Mutations in a nanobody directed at TonB from Prevotellaceae

The site on this target asks a binder to deal with several kinds of chemistry at once. Helices carry greasy side chains beside glycines, a nearby strand offers backbone hydrogen bonds, and both acidic and basic groups lie around them. A binder has to cover the nonpolar surface without stranding polar groups away from water or a partner.

The target is the energy transducer TonB from Prevotellaceae, possibly a single domain of it: MRTITTTSSQGKSLDEVEVISKDAIAPKFMGNQDFGAFLMWIGNHLEYPSGHENEDARVVVAFTISNEGTITDIQILQEPSNPQFGQQVVKLLKQCPRWAPGRLASGKPTDIRYTLPIRFSKTRK

The starting binder is a nanobody (VHH) of 113 residues: DVQLQASGGGSVQAGGSLRLSCVASQNLSSKWLVGWYRQVPGSQRERVALINDKVEFIAGSVEGRFTISRDNAKNSIYLQMNNLKPEDSAVYYCRAMNSRSYWGQGTQVTVSS

Here is the predicted structure of the unmutated complex.
């Protein structure tokens, strides 16, 4: 189950403010970018495992954006029998640029955990 | 600039299905992040489903019921919505993103119990 619940503030685009829970403000990719920008970054940098470029695969990964703005606690929840696909996802997430951390309503930085399906496919039409 | 036109909304009984379509004014490569958000009046816009050539996001509240797809030859983005519930009632907006973000005007979905 993907547990990401998001909302945006009135009057500005979803790209500027995202609320993860009742009292928490979402982390910002590279300091000021929304979760969509992070998904774009994944799509632009994810690499197939060598020798498997003709395979479709699905990896479900959980990870935390820490209160310091780093990705921690990476856990592969589902993957194909070939572990190289999960390994590529972990490798990519370890290279992720810094985030502005999520924050409670008080302004205090907080950990936010995400679950994200990532798909390896040859070409989508 | 890219223009997005959403359609396919309407009224349906709980348990029913709808298919939303969003047509882009120009071809979008598979690398564009595209998808759907929804908004109930008085609430903030909620991410529903997003997809590009590597990533697929689906909100937990609709997982197993909604499927996102795209047809690049038709410049189109789809949301297949099955087993609809009253809490799915909202205006649904399509979004396409590369270096900039573009939004459709939205299409109303109303699910009656």
């Amino acid at each position: 189950m993907r547990t990401i619940t998001t909302t945006s503030s009135q009057g500005k685009s979803l790209d500027e403010v995202e609320v993860i829970s009742k009292d928490a403000i979402a982390p910002k990719f590279m300091g000021n970018q929304d979760f969509g920008a992070f998904l774009m970054w994944i799509g632009n940098h994810l690499e197939y495992p060598s020798g498997h470029e003709n395979e479709d695969a699905r990896v479900v990964v959980a990870f935390t954006i820490s209160n310091e703005g780093t990705i921690t606690d990476i856990q592969i929840l589902q993957e194909p029998s070939n572990p190289q696909f999960g390994q590529q996802v972990v490798k990519l997430l370890k290279q992720c640029p810094r985030w502005a951390p999520g924050r409670l309503a008080s302004g205090k930085p907080t950990d936010i955990r995400y679950t994200l399906p990532i798909r390896f496919s040859k070409t989508r039409k | 600039d890219v223009q997005l036109q959403a359609s396919g909304g309407g009224s349906v009984q709980a348990g029913g299905s709808l298919r939303l379509s969003c047509v882009a004014s120009q071809n979008l490569s598979s690398k564009w992040l595209v998808g759907w958000y929804r908004q109930v009046p008085g609430s903030q816009r909620e991410r529903v489903a997003l997809i590009n050539d590597k990533v697929e996001f689906i909100a937990g509240s609709v997982e197993g019921r909604f499927t996102i797809s795209r047809d690049n030859a038709k410049n189109s983005i789809y949301l297949q919505m099955n087993n609809l519930k009253p809490e799915d009632s909202a205006v649904y907006y399509c979004r396409a993103m590369n270096s900039r973000s573009y939004w459709g005007q939205g299409t109303q979905v109303t699910v009656s119990s």

Numbering runs sequentially along each chain, with no antibody scheme. All structures and changes in binding described here come from calculation, and none has been measured. Each trial is made on, and compared with, the best design so far, called the working design.

Trial 1. E56K, in CDR2, reduces predicted binding. The binder's Glu56 forms a salt bridge with Arg119 on a target strand, whereas the lysine variant cannot be placed reliably on the target. A likely reason is that an attraction has been replaced by two neighbouring positive charges.

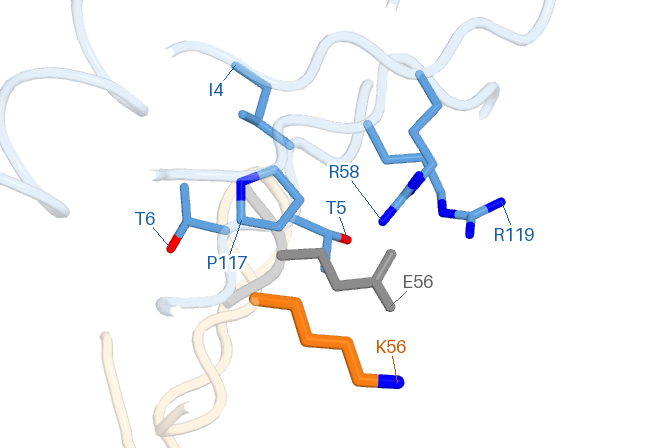
E56K near target Arg58, Pro117 and Arg119, with the old side chain in gray, the new one in orange and target residues in blue. In every panel, a dashed line is a polar contact in that particular model; only those that persist from model to model count as bonds in the text.

Trial 2. R95N, in CDR3, is disfavored by the calculation. The binder's Arg95 pairs with Asp34 in a target loop, and with asparagine no dependable binding mode emerges. Asparagine is neutral and much shorter, so it probably cannot stand in for that salt bridge.

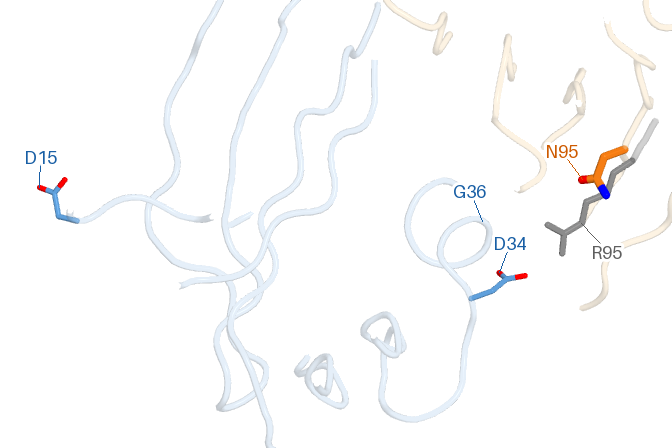
R95N with target Asp15, Asp34 and Gly36.

Trial 3. With N98F, also in CDR3, computed binding goes down. The binder's Asn98 only grazes target Met40. An aromatic ring can pack well against methionine, but this variant's placement is uncertain, and so light an original contact does not explain the loss.

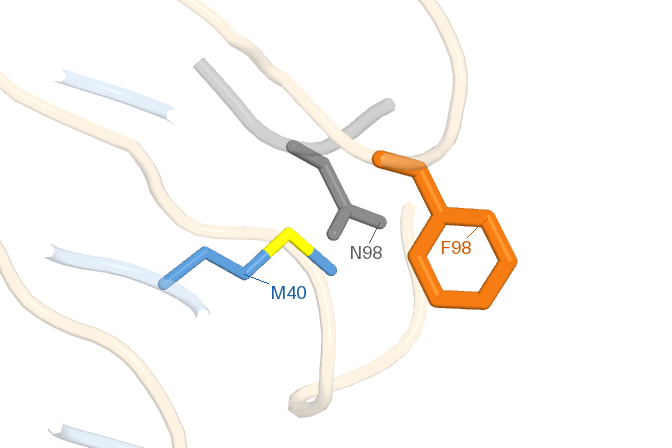
N98F beside target Met40.

Trial 4. E56V gives a predicted loss. Valine removes the charge that pairs with target Arg119, and the complex is no longer well defined. Since valine brings no positive charge, this suggests that repulsion is not the whole story for lysine: the acid itself seems useful.

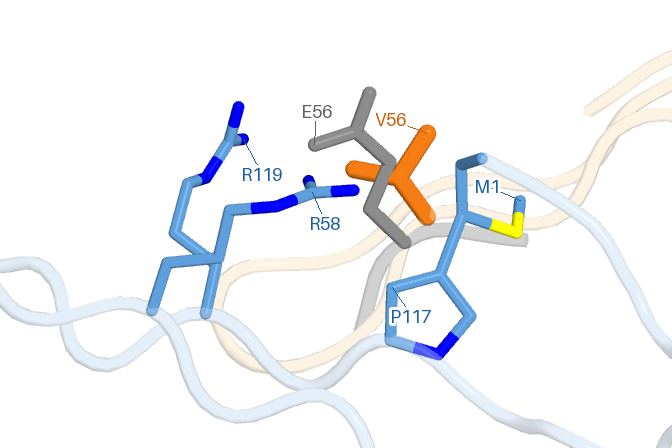
E56V near target Arg58, Pro117 and Arg119.

Trial 5. F57M and R95K together rank lower. The binder's Phe57, in CDR2, rests against target Ile4 and Leu116, while Arg95 pairs with target Asp34. Methionine stays nonpolar but lacks the flat ring, and lysine stays positive but lacks arginine's forked hydrogen-bonding end. No trustworthy arrangement results, and either mutation could be responsible.

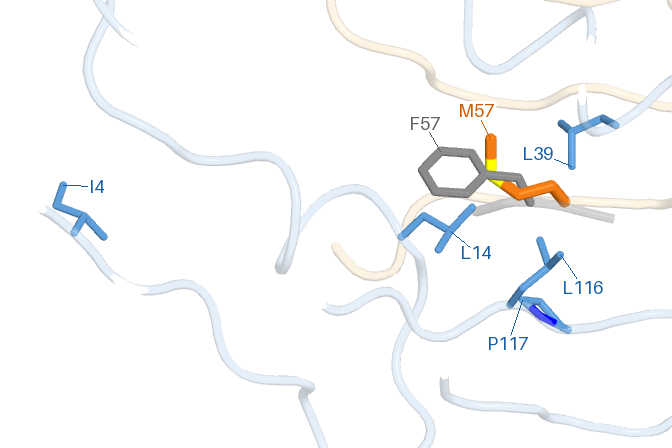
F57M with target Ile4, Leu39, Leu116 and Pro117.

Trial 6. Combining V55Y with R95K sharply reduces predicted binding. The binder's Val55, in CDR2, sits against Leu39 and Ile42 of a target helix, where tyrosine may be too bulky. The partner of target Asp34 changes too, and with the variant's position unresolved, the two effects cannot be separated.

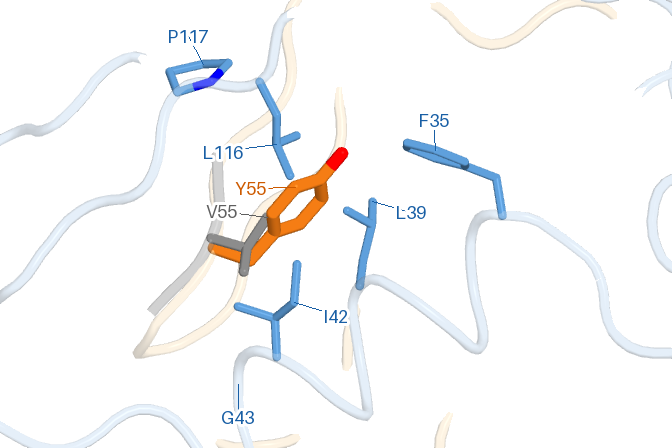
V55Y, laid onto the earlier design's pose, with target Phe35, Leu39, Ile42 and Gly43.

Trial 7. L50F in CDR2 with S99G in CDR3 produces a large predicted gain. Leu50 lies against target Leu39, which Phe50 only skims. Ser99 has no lasting contact, and Gly99 just brushes target Met40. These local contacts explain little, but the whole binder shifts. Its Asn52 and Asp53 gain backbone hydrogen bonds with target Thr123, and its Gln44 meets target Val19. Meanwhile, binder Leu33 leaves target Gly36, and binder Lys54 leaves target Gly43 and Leu46. The new seating may account for the gain, though neither mutation can be credited alone. Both enter the working design.

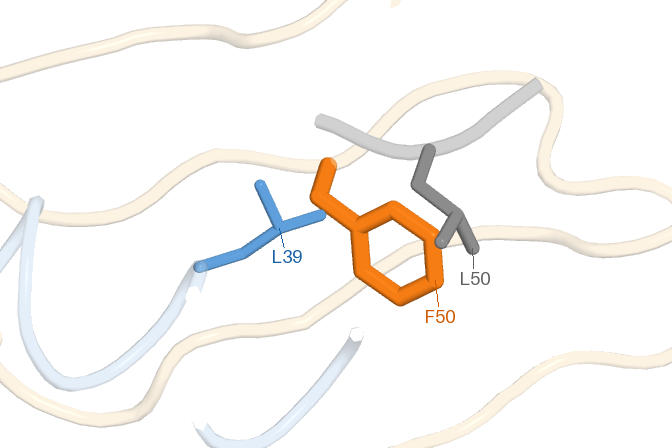
L50F next to target Leu39.

Trial 8. N52L with M97T is strongly disfavored by the calculation. The binder's Asn52, in CDR2, touches target Gly43 and hydrogen-bonds to its backbone, besides making the backbone bond to Thr123. Its Met97, in CDR3, covers target Gly36. Leucine's side chain cannot hydrogen-bond, and threonine has less reach than methionine. Either could explain why no convincing complex is found.

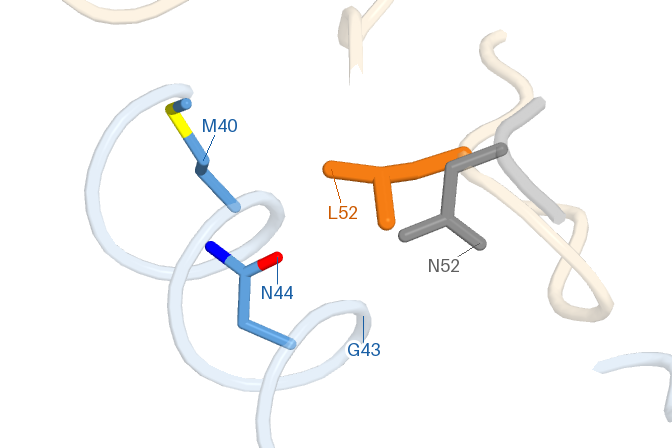
N52L with target Met40, Gly43 and Asn44.

Trial 9. F57L makes computed binding fall steeply. In the working design, Phe57 now contacts target Leu39, Ile42, Leu116 and Ile118, a nonpolar patch spanning helix and strand. The leucine variant has no clear placement. Leucine is also hydrophobic, so the ring's size and shape probably matter here.

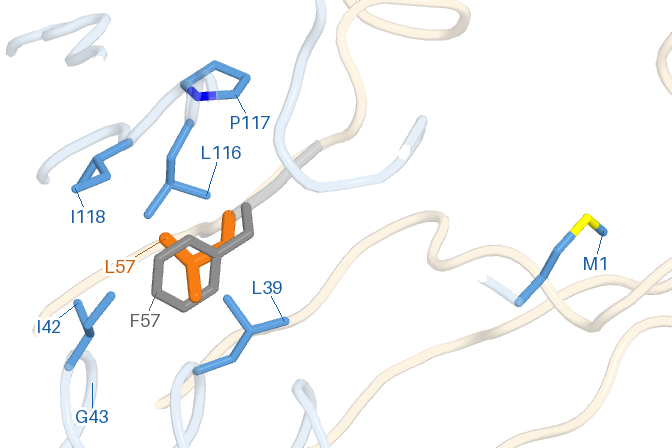
F57L among target Leu39, Ile42, Leu116 and Ile118.

Trial 10. A large predicted loss follows R95L. Leucine offers neither charge nor hydrogen bonds to target Asp34, and the binding mode becomes uncertain. As with asparagine, the missing salt bridge is the simplest explanation.

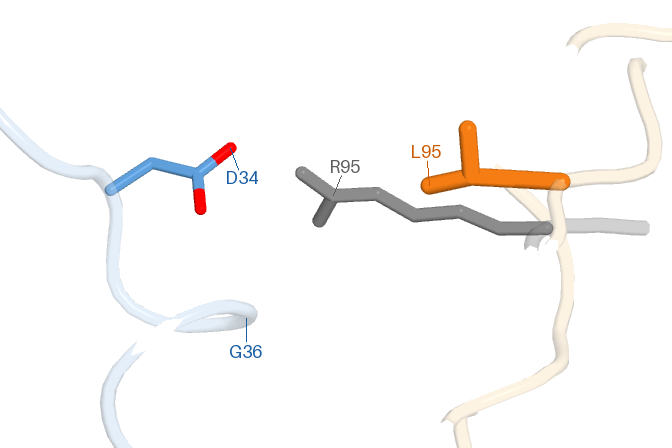
R95L near target Asp34 and Gly36.

Trial 11. K31M with F57Y ranks far lower. The binder's Lys31, in CDR1, has only a glancing contact with target Asn44, while Phe57 occupies the nonpolar patch. Tyrosine could push a hydroxyl into greasy surroundings, but methionine also removes a charge. The variant cannot be positioned with confidence, and the cause stays open.

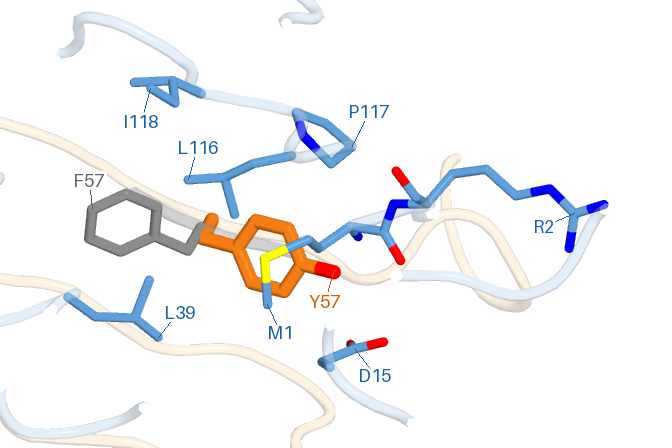
F57Y, laid onto the earlier design's pose, with target Leu39, Leu116, Pro117 and Ile118.

Trial 12. For V55P with G99I, predicted binding is greatly reduced. The binder's Val55 now leans on target Leu46 and Ile118, and Gly99 lies at the edge of target Met40. Proline removes a backbone NH close to the target strand, while isoleucine adds bulk and limits the loop's freedom. Either might underlie the poorly defined complex.

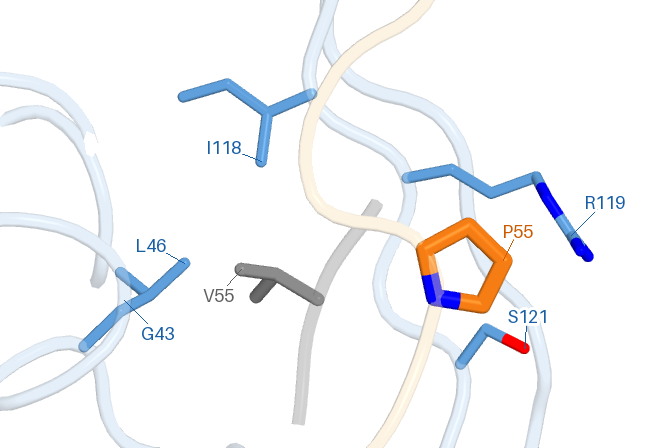
V55P, laid onto the earlier design's pose, with target Leu46, Ile118, Arg119 and Ser121.

Trial 13. M97R sends computed binding far down. The binder's Met97 lies over target Gly36, where the absence of a side chain leaves the helix open to close packing. Arginine yields no reliable arrangement, perhaps because its charged tip is costly to bury there, even with target Asp34 nearby.

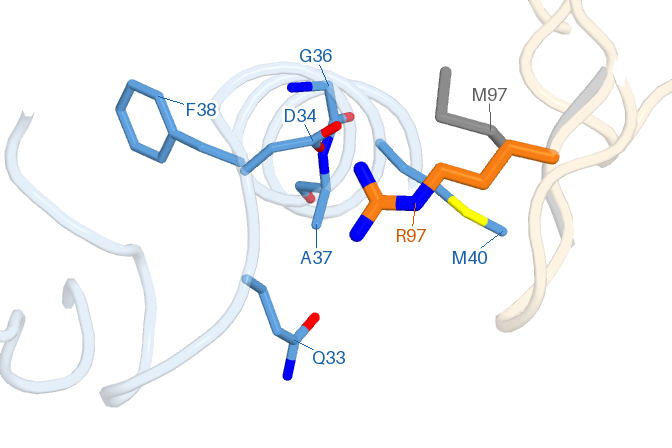
M97R, laid onto the earlier design's pose, with target Asp34, Gly36, Ala37 and Met40.

Trial 14. R95N, now made on the working design that carries Phe50 and Gly99, gives a large predicted loss. Asn95 keeps no steady hold on the target, so the Asp34 salt bridge disappears and the binder shifts. Its Leu33, Lys54 and Val55 pick up target Gly36, Gly43 and Ile42, respectively. However, it loses the Arg47 salt bridge to target Glu18, the Gln44 contact with target Val19 and the Asn52 bond to target Thr123. Arg95 therefore appears to help set the overall orientation.

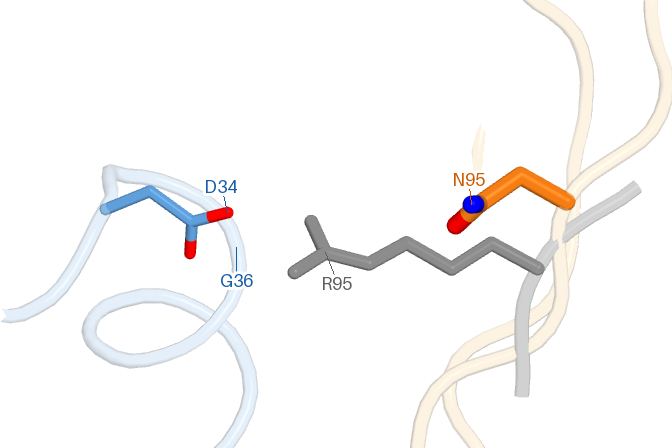
R95N with target Asp34 and Gly36.

Trial 15. N52Q is strongly favored by the calculation. Like Asn52, Gln52 touches target Gly43 and hydrogen-bonds to its backbone. It also reaches target Met40 and bonds to both the backbone and side chain of Asn44, though the bond to Thr123 lapses. The extra methylene plausibly lets the same amide engage more of the helix. As the binder moves, its Leu33, Lys54 and Met97 gain target Gly36, Tyr48 and Ala37, respectively, while the Gln44–Val19, Asp53–Thr123 and Val55–Ile118 contacts (binder residue first) are lost. Gln52 joins the working design.

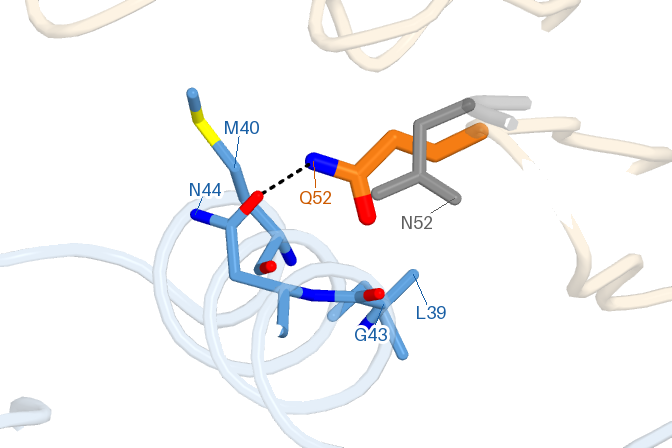
N52Q with target Leu39, Met40, Gly43 and Asn44.

Trial 16. E56Q with I58T, both in CDR2, ranks much lower. The binder's Glu56 now holds target Arg119 through both a salt bridge and a backbone hydrogen bond, and also touches Ser121. Ile58 scarcely meets target Pro117. The variant's placement is doubtful. Losing the charge fits the other results at position 56, although threonine may contribute.

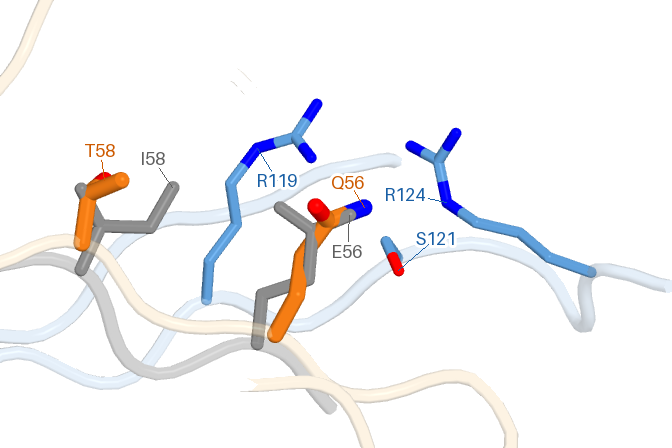
E56Q and I58T, laid onto the earlier design's pose, with target Arg119, Ser121 and Arg124.

Trial 17. With K31Q, predicted binding drops substantially. The binder's Lys31 only brushes target Met40 and Asn44, yet the glutamine variant settles into no dependable complex. The contacts do not account for a loss this large.

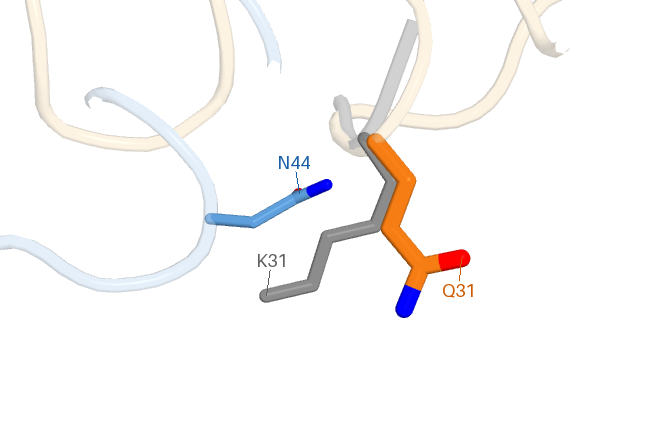
K31Q, laid onto the earlier design's pose, beside target Asn44.

Trial 18. E56K, repeated on the working design with Gln52, is heavily disfavored by the calculation. Lysine could in principle keep the backbone bond to target Arg119, but not the salt bridge, and again no secure placement is found. The preference for an acid seems to survive the changes in seating.

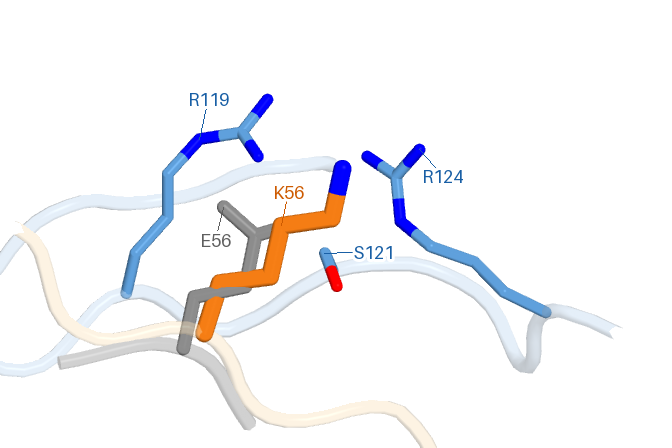
E56K, laid onto the earlier design's pose, with target Arg119, Ser121 and Arg124.

Trial 19. N98D improves predicted binding. The binder's Asn98 now rests on target Met40, and Asp98 touches it more lightly, so this contact does not explain the gain. The binder shifts again, and its framework Gln44 meets target Val17 and Val19 and hydrogen-bonds to the backbone of Glu18. In exchange, binder Leu33 leaves target Gly36, and Gln52 gives up its Met40 contact and its hydrogen bond to Gly43. The benefit may be indirect. Asp98 is kept.

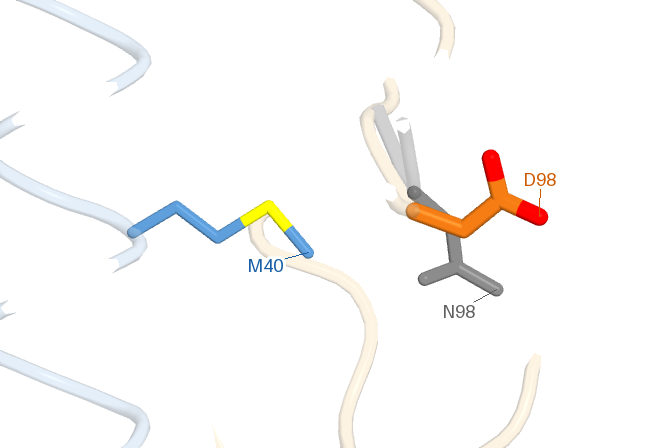
N98D beside target Met40.

The best design overall carries L50F, N52Q, N98D and S99G. It ranks far higher than the start in predicted binding, and its modelled interface is confident.

Final sequence: DVQLQASGGGSVQAGGSLRLSCVASQNLSSKWLVGWYRQVPGSQRERVAFIQDKVEFIAGSVEGRFTISRDNAKNSIYLQMNNLKPEDSAVYYCRAMDGRSYWGQGTQVTVSS

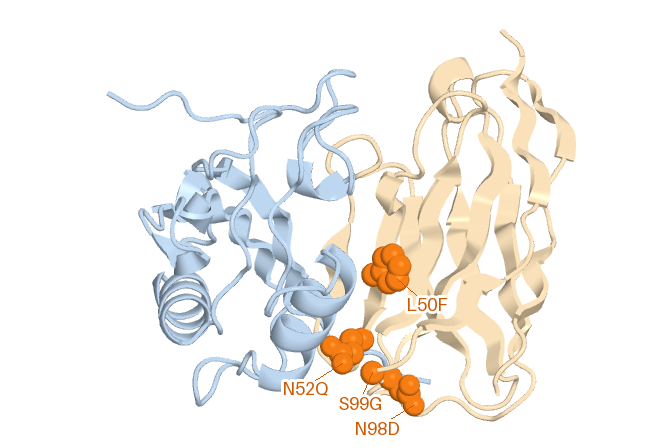
The whole final complex, with the target in pale blue, the binder in pale orange and side chains that differ from the start as orange spheres.

For this target, the predictions favor nonpolar packing flanked by matched charges. Binder position 57 suits a phenylalanine against target Leu39, Ile42 and Ile118, with Leu33 covering target Leu39 and Met40, and Met97 over target Gly36 and Ala37. Position 56 suits a glutamate for target Arg119, and position 95 an arginine for target Asp34. At position 52, glutamine is preferred to asparagine, apparently because its amide reaches target Asn44.

The CDR2 backbone from positions 52 to 56 also hydrogen-bonds along target Arg119, Ser121 and Thr123. The framework adds salt bridges from Glu46, Arg47 and Glu63 to target Lys12, Asp15 and Arg58, respectively, although no trial mutates those binder residues. Phe50 with Gly99, and then Asp98, are favored, possibly for how they seat the binder.

The calculations argue against removing the charge at 56 or 95, shrinking Phe57 to leucine, or placing arginine at 97 or phenylalanine at 98. Lys31 is also best left alone despite its light contacts. Tyrosine or proline at 55 and lysine at 95 deserve caution, but appear only alongside other mutations.